# Mutating a nanobody against ribosome silencing factor

The target was ribosome silencing factor from Planctomycetota, possibly a single domain of it.

Target sequence: MPTMQQVSEIVDKVRTRLKDAESDGVYLKVVDERLDDDWLYIVVAPTRPGVRASDHARLMSRVERELRQQGDDKVLLVPAIED

Starting nanobody, numbered sequentially rather than by an antibody scheme: QVQLVESGGGSVQAGGSLRLSCAASGYSVSRFLTAWFRQAPGKGDERVAVIDPILGSTNYADSVKGRFTISQDNAKNTVYLQMNSLKPEDTALYYCASIRYGSDGSLNINWGQGTQVTVSS

Here is the predicted structure of the unmutated complex.
């Protein structure tokens, strides 16, 4: 089970990668995170209107892949769902 | 009450195919992200595939990309994992989970019980 420090470090990696993607015109942020049964769920939402769903999904997939390549392989990014 | 029931597991020879089902009740699969996970001895727990009906996307683990396909049937409220070109290393207990972060700020995660897939060489 990861420590709170390890969770915080993973979330910061996600924040950095989302911030870097703004240079490509994709505006997402972390809005929550939850550790459940050794899986870390990181919730991501647009910071602006007009973020395309395909860009949202593609960036989330890329970040997950990059985290896995660094050994953080129990992380899933989840979109915030609009009601 | 939310429930997920997996089915379609079994034994198959390498190179064969299986289709797993994740039948959902108590919610609409069109409103939740659904993920398939697998657990095999010595390999750890792995997220295999995700379908996100909100973003209209799918995502696969590198180990299964090109061989597995996740899909859903909203009328049957069921998510499928079509597994082709199966290998002995695909042997695992496969679980589905439903995931939704609601507008109330709650993260809802529900797990099924799992279905065993065994691929013999």
């Amino acid at each position: 089970m990861p420590t709170m420090q390890q969770v915080s470090e993973i979330v910061d990696k996600v924040r950095t990668r989302l911030k870097d993607a703004e240079s490509d015109g994709v505006y997402l942020k972390v809005v929550d995170e939850r550790l459940d049964d050794d899986w870390l769920y990181i919730v991501v939402a647009p910071t602006r209107p007009g973020v395309r769903a395909s860009d949202h999904a593609r960036l989330m997939s890329r970040v997950e892949r990059e985290l896995r390549q660094q050994g953080d392989d129990k992380v899933l990014l989840v979109p915030a769902i609009e009601d | 009450q939310v429930q997920l029931v997996e089915s379609g597991g079994g034994s198959v020879q390498a190179g064969g195919s299986l289709r797993l089902s994740c039948a959902a009740s108590g919610y609409s699969v069109s409103r939740f992200l659904t993920a398939w996970f697998r657990q095999a001895p010595g390999k750890g727990d792995e997220r295999v595939a995700v379908i996100d009906p909100i973003l209209g996307s799918t995502n696969y683990a590198d180990s299964v990309k090109g061989r597995f396909t996740i899909s859903q049937d909203n009328a049957k409220n069921t998510v499928y994992l079509q597994m082709n070109s199966l290998k002995p290393e695909d042997t695992a207990l496969y679980y589905c989970a439903s995931i939704r972060y609601g507008s109330d700020g709650s993260l809802n995660i529900n797990w099924g019980q799992g279905t065993q897939v065994t691929v013999s060489s």

All structures and binding effects described here were predicted by computation, and none is an experimental finding.

## The target's strands and the surface around P79

When the binder underwent D52N/I99T, its complex with the target was predicted to form far less readily than the starting design's. In CDR2, N52 only grazed target P79, as the aspartate had. In CDR3, T99 still lay against target Y41 and V78, but threonine is smaller and more polar than isoleucine and may have covered that hydrophobic patch less well. The starting design remained the incumbent, the best so far and the parent of the next mutant.

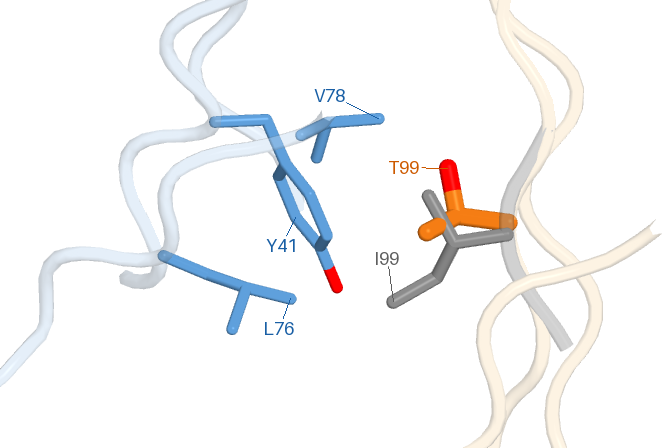
I99T, with the old side chain in gray, the new one in orange, and target Y41, L76 and V78 in blue. Dashes in these pictures mark polar contacts in a single prediction; the text follows the consensus of the predictions, so the two can differ.

With D52Y/S106I introduced, the predicted affinity of the binder for the target rose. Where aspartate had hardly reached target P79, the tyrosine ring rested on both P79 and M60, nonpolar side chains well suited to an aromatic partner. CDR3 position 106 made no lasting contact before or after. Y52 was thus the likelier contributor, although the mutations were not separated. This mutant became the incumbent.

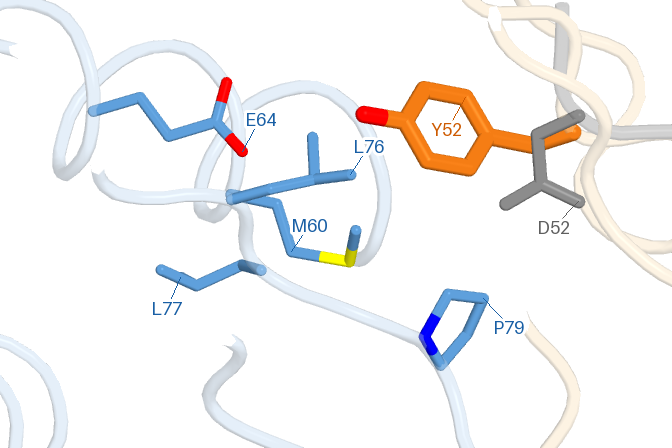
D52Y among target M60, E64, L76, L77 and P79.

The modelled interaction between the target and the L33F/Y52V/S103A mutant suffered greatly. In CDR1, F33 kept target V78 and added P79, but the short V52 no longer reached target M60. In CDR3, A103 gave up the serine's contact with target D83. Extra bulk at 33 apparently could not make up for these losses, and the incumbent stayed.

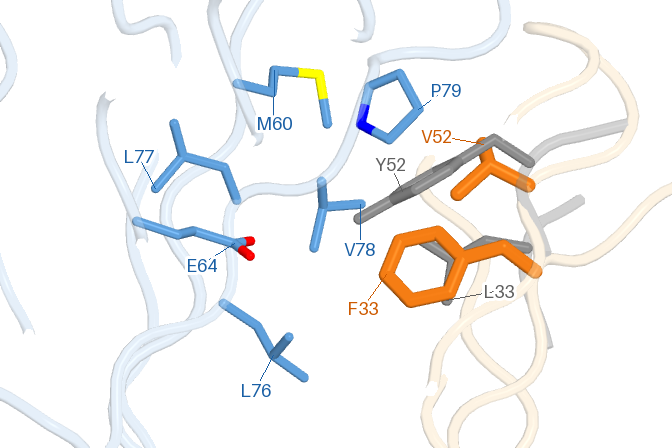
L33F and Y52V beside target M60, V78 and P79.

After R31T/I109E, the complex was expected to form far less readily. CDR1 position 31 was peripheral with either side chain. In CDR3, I109 had lain against target R34, D36 and Y41. Glutamate made a hydrogen bond to Y41 but brought its negative charge close to D36, a repulsion that plausibly outweighed the new bond. Neither mutation was kept.

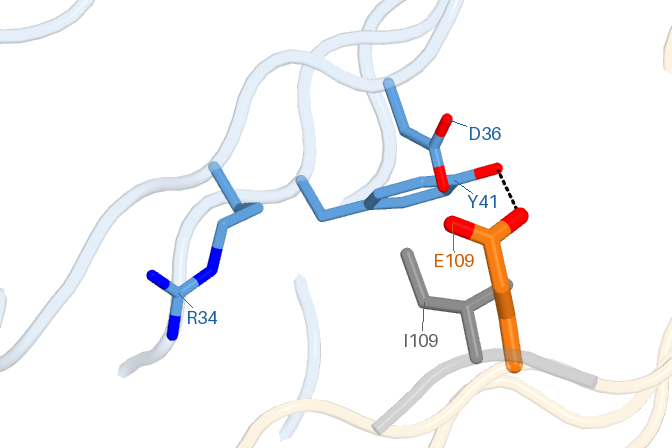
I109E beside target R34, D36 and Y41.

With V50I/Y52K in CDR2, predicted affinity fell sharply. I50 settled against target L76, which valine had only brushed. K52 formed a salt bridge with target E64 and a hydrogen bond to the backbone of L77, but the ring's packing on M60 and P79 was gone. Binder R47 also lost its own salt bridge to target E64, so the lysine may simply have replaced one ion pair with another at the cost of nonpolar contact. The incumbent stood.

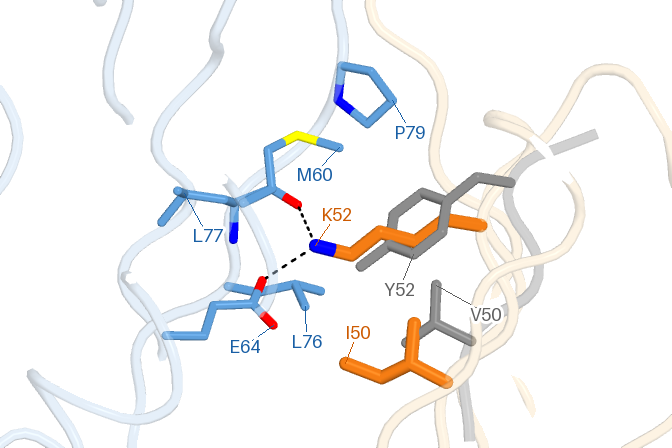
Y52K and V50I with target M60, E64, L76, L77 and P79.

## The CDR3 loop and neighboring CDR1

The computed interaction with the Y101I/G105R mutant suffered badly. Binder Y101 had spanned target V31, D32, V43 and A80, while its backbone hydrogen-bonded to that of I81. Isoleucine touched only target V43 and V78 and lacked the backbone bond. R105 gained a salt bridge to target D32 and a hydrogen bond to the V31 backbone, which seemingly did not replace what the tyrosine had supplied. Both mutations were dropped.

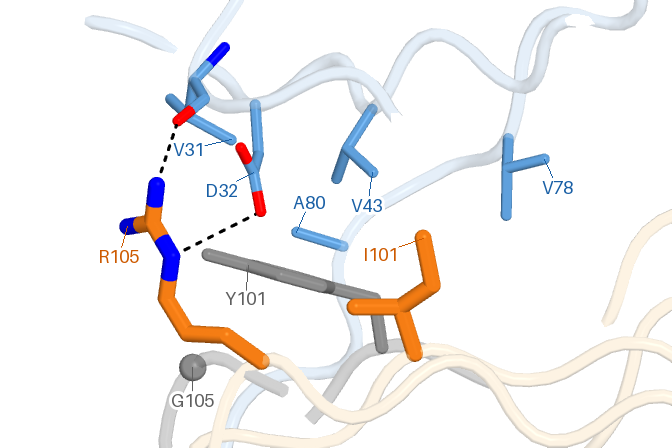
Y101I and G105R with target V31, D32, V43, V78 and A80.

When the binder underwent L33E/I99N/Y101V, its complex was predicted to form far less readily. No reliable binding geometry emerged, so the new contacts could not be read. In the incumbent, L33 and I99 both met target V78, and I99 also met Y41. Making these positions polar while shrinking Y101 probably removed too much hydrophobic surface at once. The incumbent was retained.

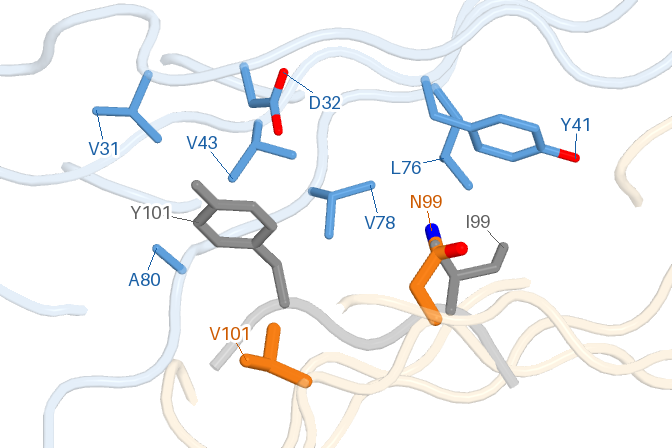
Y101V and I99N, with the mutant laid onto the earlier design's pose, near target D32, Y41, V43, V78 and A80.

With F32D/L33D introduced into CDR1, predicted affinity held roughly steady. The binder's new D32 only skimmed target I81, where phenylalanine had packed, and its D33 lay against target P79 instead of V78. Hydrogen bonds appeared from binder Y52 to the target's L77 backbone and from binder Y101 to the target's D32, perhaps offsetting the lost packing. This tolerance suggested that the previous mutant's trouble lay more at 99 and 101 than at 33. With no clear gain, the incumbent stayed.

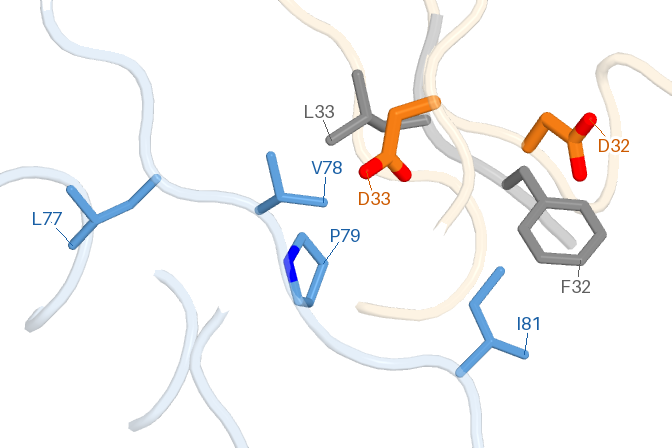
L33D and F32D beside target L77, V78, P79 and I81.

The predicted interaction between the target and the V50L/L107W/I109E mutant suffered severely. This mutant could not be placed on the target with any certainty. Binder L107 had fitted against target R34 and V43, with a backbone hydrogen bond to R34. Tryptophan may have been too large there, and E109 again risked repelling target D36, though both explanations rest on the old contacts alone. Nothing was carried forward.

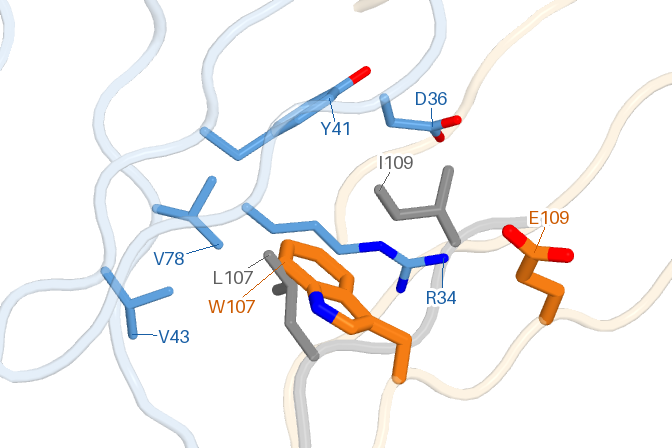
L107W and I109E with target R34, D36, Y41, V43 and V78.

## CDR2 against the target helix

After L55W/I99Y, the complex was expected to form far less readily. W55 met the same target residues as leucine had: A53, H56, A57, M60 and P79. Its contacts therefore offered no explanation. Y99 kept target Y41 but exchanged V78 for L76, while binder L107 lost target V43, so the larger ring may have disturbed the seating of CDR3. The incumbent was unchanged.

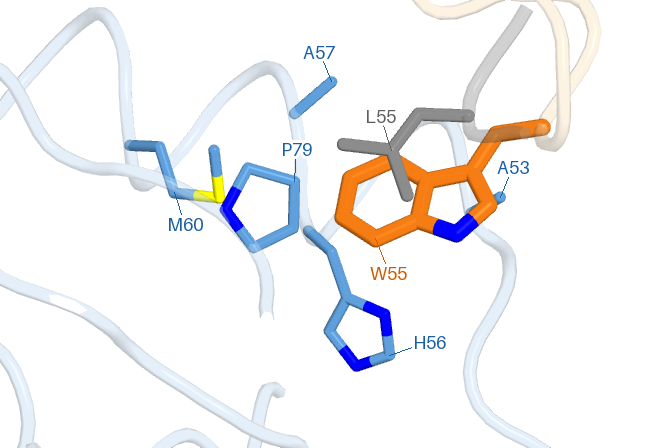
L55W against target A53, H56, A57, M60 and P79.

With V50Y/Y52F/L55Y introduced, computed affinity fell steeply. Y50 gained packing on target E64 and L76 and a hydrogen bond to E64. However, F52 kept target P79 without M60, and Y55 retained only A53 from the leucine's broad footprint. So many rings in one loop may have kept it from lying closely along the helix. These mutations were discarded.

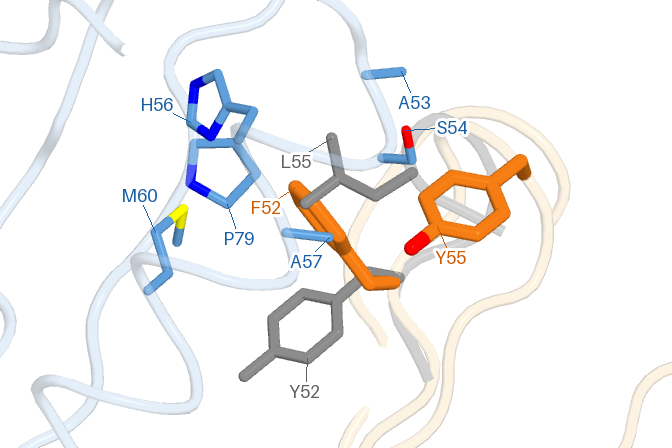
L55Y and Y52F, with the old binder laid onto the new pose, near target A53, H56, A57, M60 and P79.

The modelled interaction with the I54R/S103P mutant suffered. R54 rested on target I81 as isoleucine had, without gaining a salt bridge. P103 lost the serine's contact with target D83, and proline's restricted backbone may also have altered the CDR3 turn. The two effects could not be separated, and the incumbent remained.

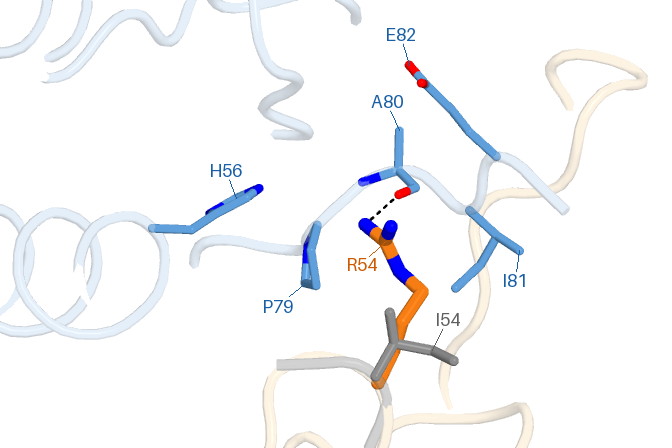
I54R near target H56, P79, A80, I81 and E82.

When the binder underwent L33S/L55I, its complex was predicted to form far less readily. S33 lost target V78 and only grazed P79. I55 kept target H56 and A57 but gave up A53, M60 and P79. Isoleucine has the same volume as leucine but branches nearer the backbone, so it fills a different space. Since L33 had been replaced once without clear cost, shape at 55 was the likelier problem. Neither mutation was adopted.

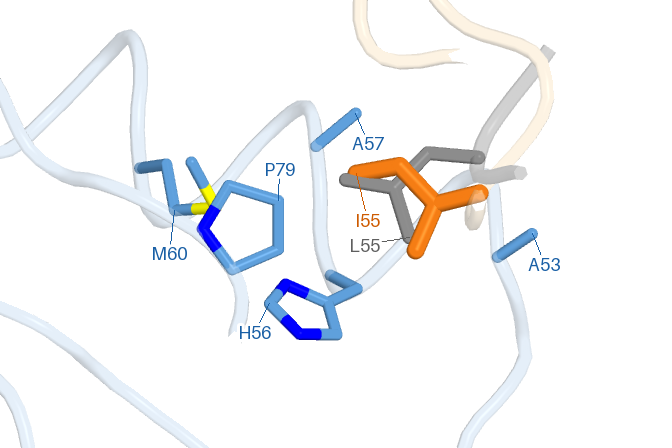
L55I against target A53, H56, A57, M60 and P79.

## Around the target's C-terminal tail

With R31S/D104S/N108T introduced, predicted affinity rose. R31 had only brushed target I81, E82 and D83, N108 had brushed target R34, and D104 had no stable partner. None of the replacements held a steady contact, so direct contacts did not explain the gain. Elsewhere, binder Y52 added packing on target A57 and a hydrogen bond to S61, and binder P53 met target P79, while binder F32, I54 and L55 each lost some packing. The loops may have settled differently, but no single mutation could be credited. This mutant became the incumbent.

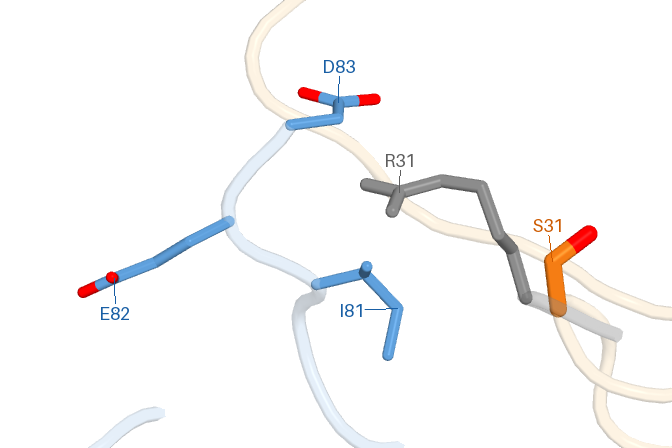
R31S near target I81, E82 and D83.

The computed interaction between the target and the Y52L/G102Y/L107M mutant suffered greatly. L52 preserved packing on target A57, M60 and P79 but had no hydroxyl to bond with S61. M107 reproduced the leucine's contacts. Y102 found no steady partner, and its neighbor Y101 lost the backbone hydrogen bond to target I81, hinting that glycine had allowed a useful loop conformation. The incumbent held.

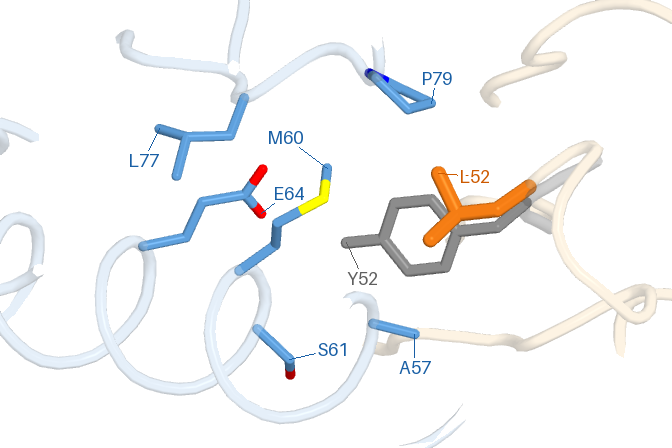
Y52L with target A57, M60, S61 and P79.

After I54R/S104D, the complex was expected to form less readily. Whereas I54 had only skimmed target A53, arginine lay on I81 and formed a salt bridge with D83. Binder R100, however, lost its bridge to that same aspartate, and binder P53 lost target P79 and I81. The new ion pair thus looked like an exchange rather than an addition. The restored D104 made no lasting contact, and neither mutation was kept.

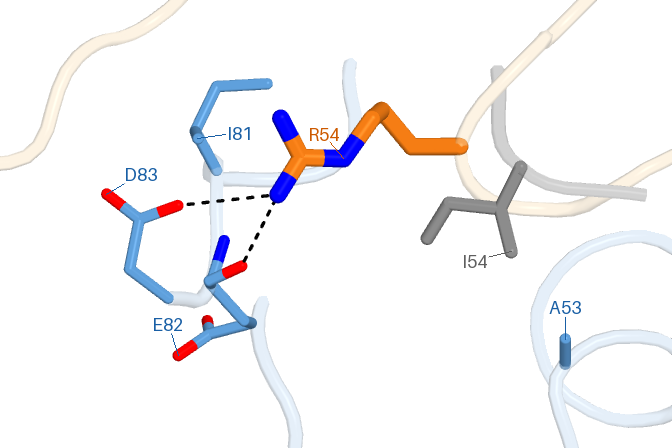
I54R near target A53, I81, E82 and D83.

## The interface as a whole

The best design overall was the last incumbent, carrying R31S/D52Y/D104S/S106I/N108T. Its predicted binding was far better than that of the starting design, and its interface was modelled with confidence.

Final sequence: QVQLVESGGGSVQAGGSLRLSCAASGYSVSSFLTAWFRQAPGKGDERVAVIYPILGSTNYADSVKGRFTISQDNAKNTVYLQMNSLKPEDTALYYCASIRYGSSGILTINWGQGTQVTVSS

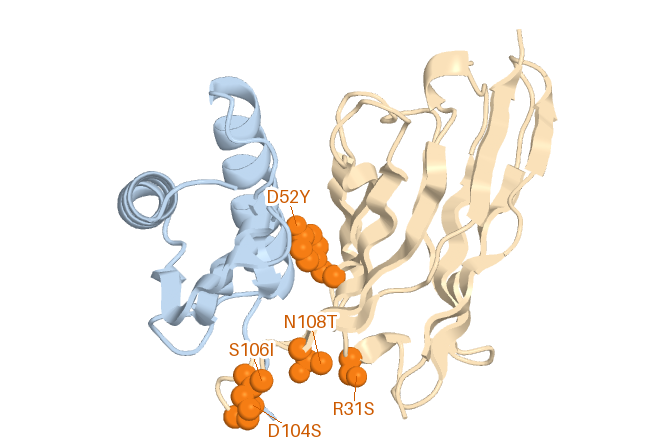
The whole final complex, with the target in pale blue, the binder in pale orange, and side chains that differ from the start as orange spheres.

In CDR2, the predictions favored tyrosine at 52, whose ring covered target A57, M60 and P79 and which also hydrogen-bonded to S61. Every mutant replacing it fared far worse, as did those replacing L55 or enlarging V50, though always alongside other mutations.

In CDR3, they favored isoleucine at 99 against target Y41 and V78, and tyrosine at 101 across target D32, V43 and A80, its backbone paired with I81. The aliphatic L107 and I109 suited the surface around target Y41, while R100 and S103 supplied polar partners for target D83. The framework contributed too, although it was never varied: binder F37, D45 and R47 surrounded target W39, and R47 joined CDR2 residue N59 in engaging target E64.

The predictions left room for change at binder positions 32 and 33 and at the peripheral 31, 104, 106 and 108. They disfavored mutants that put glutamate beside target D36, gave up the close packing of binder 52, 99 or 101, or added a positive side chain where the target's acidic residue already had a partner.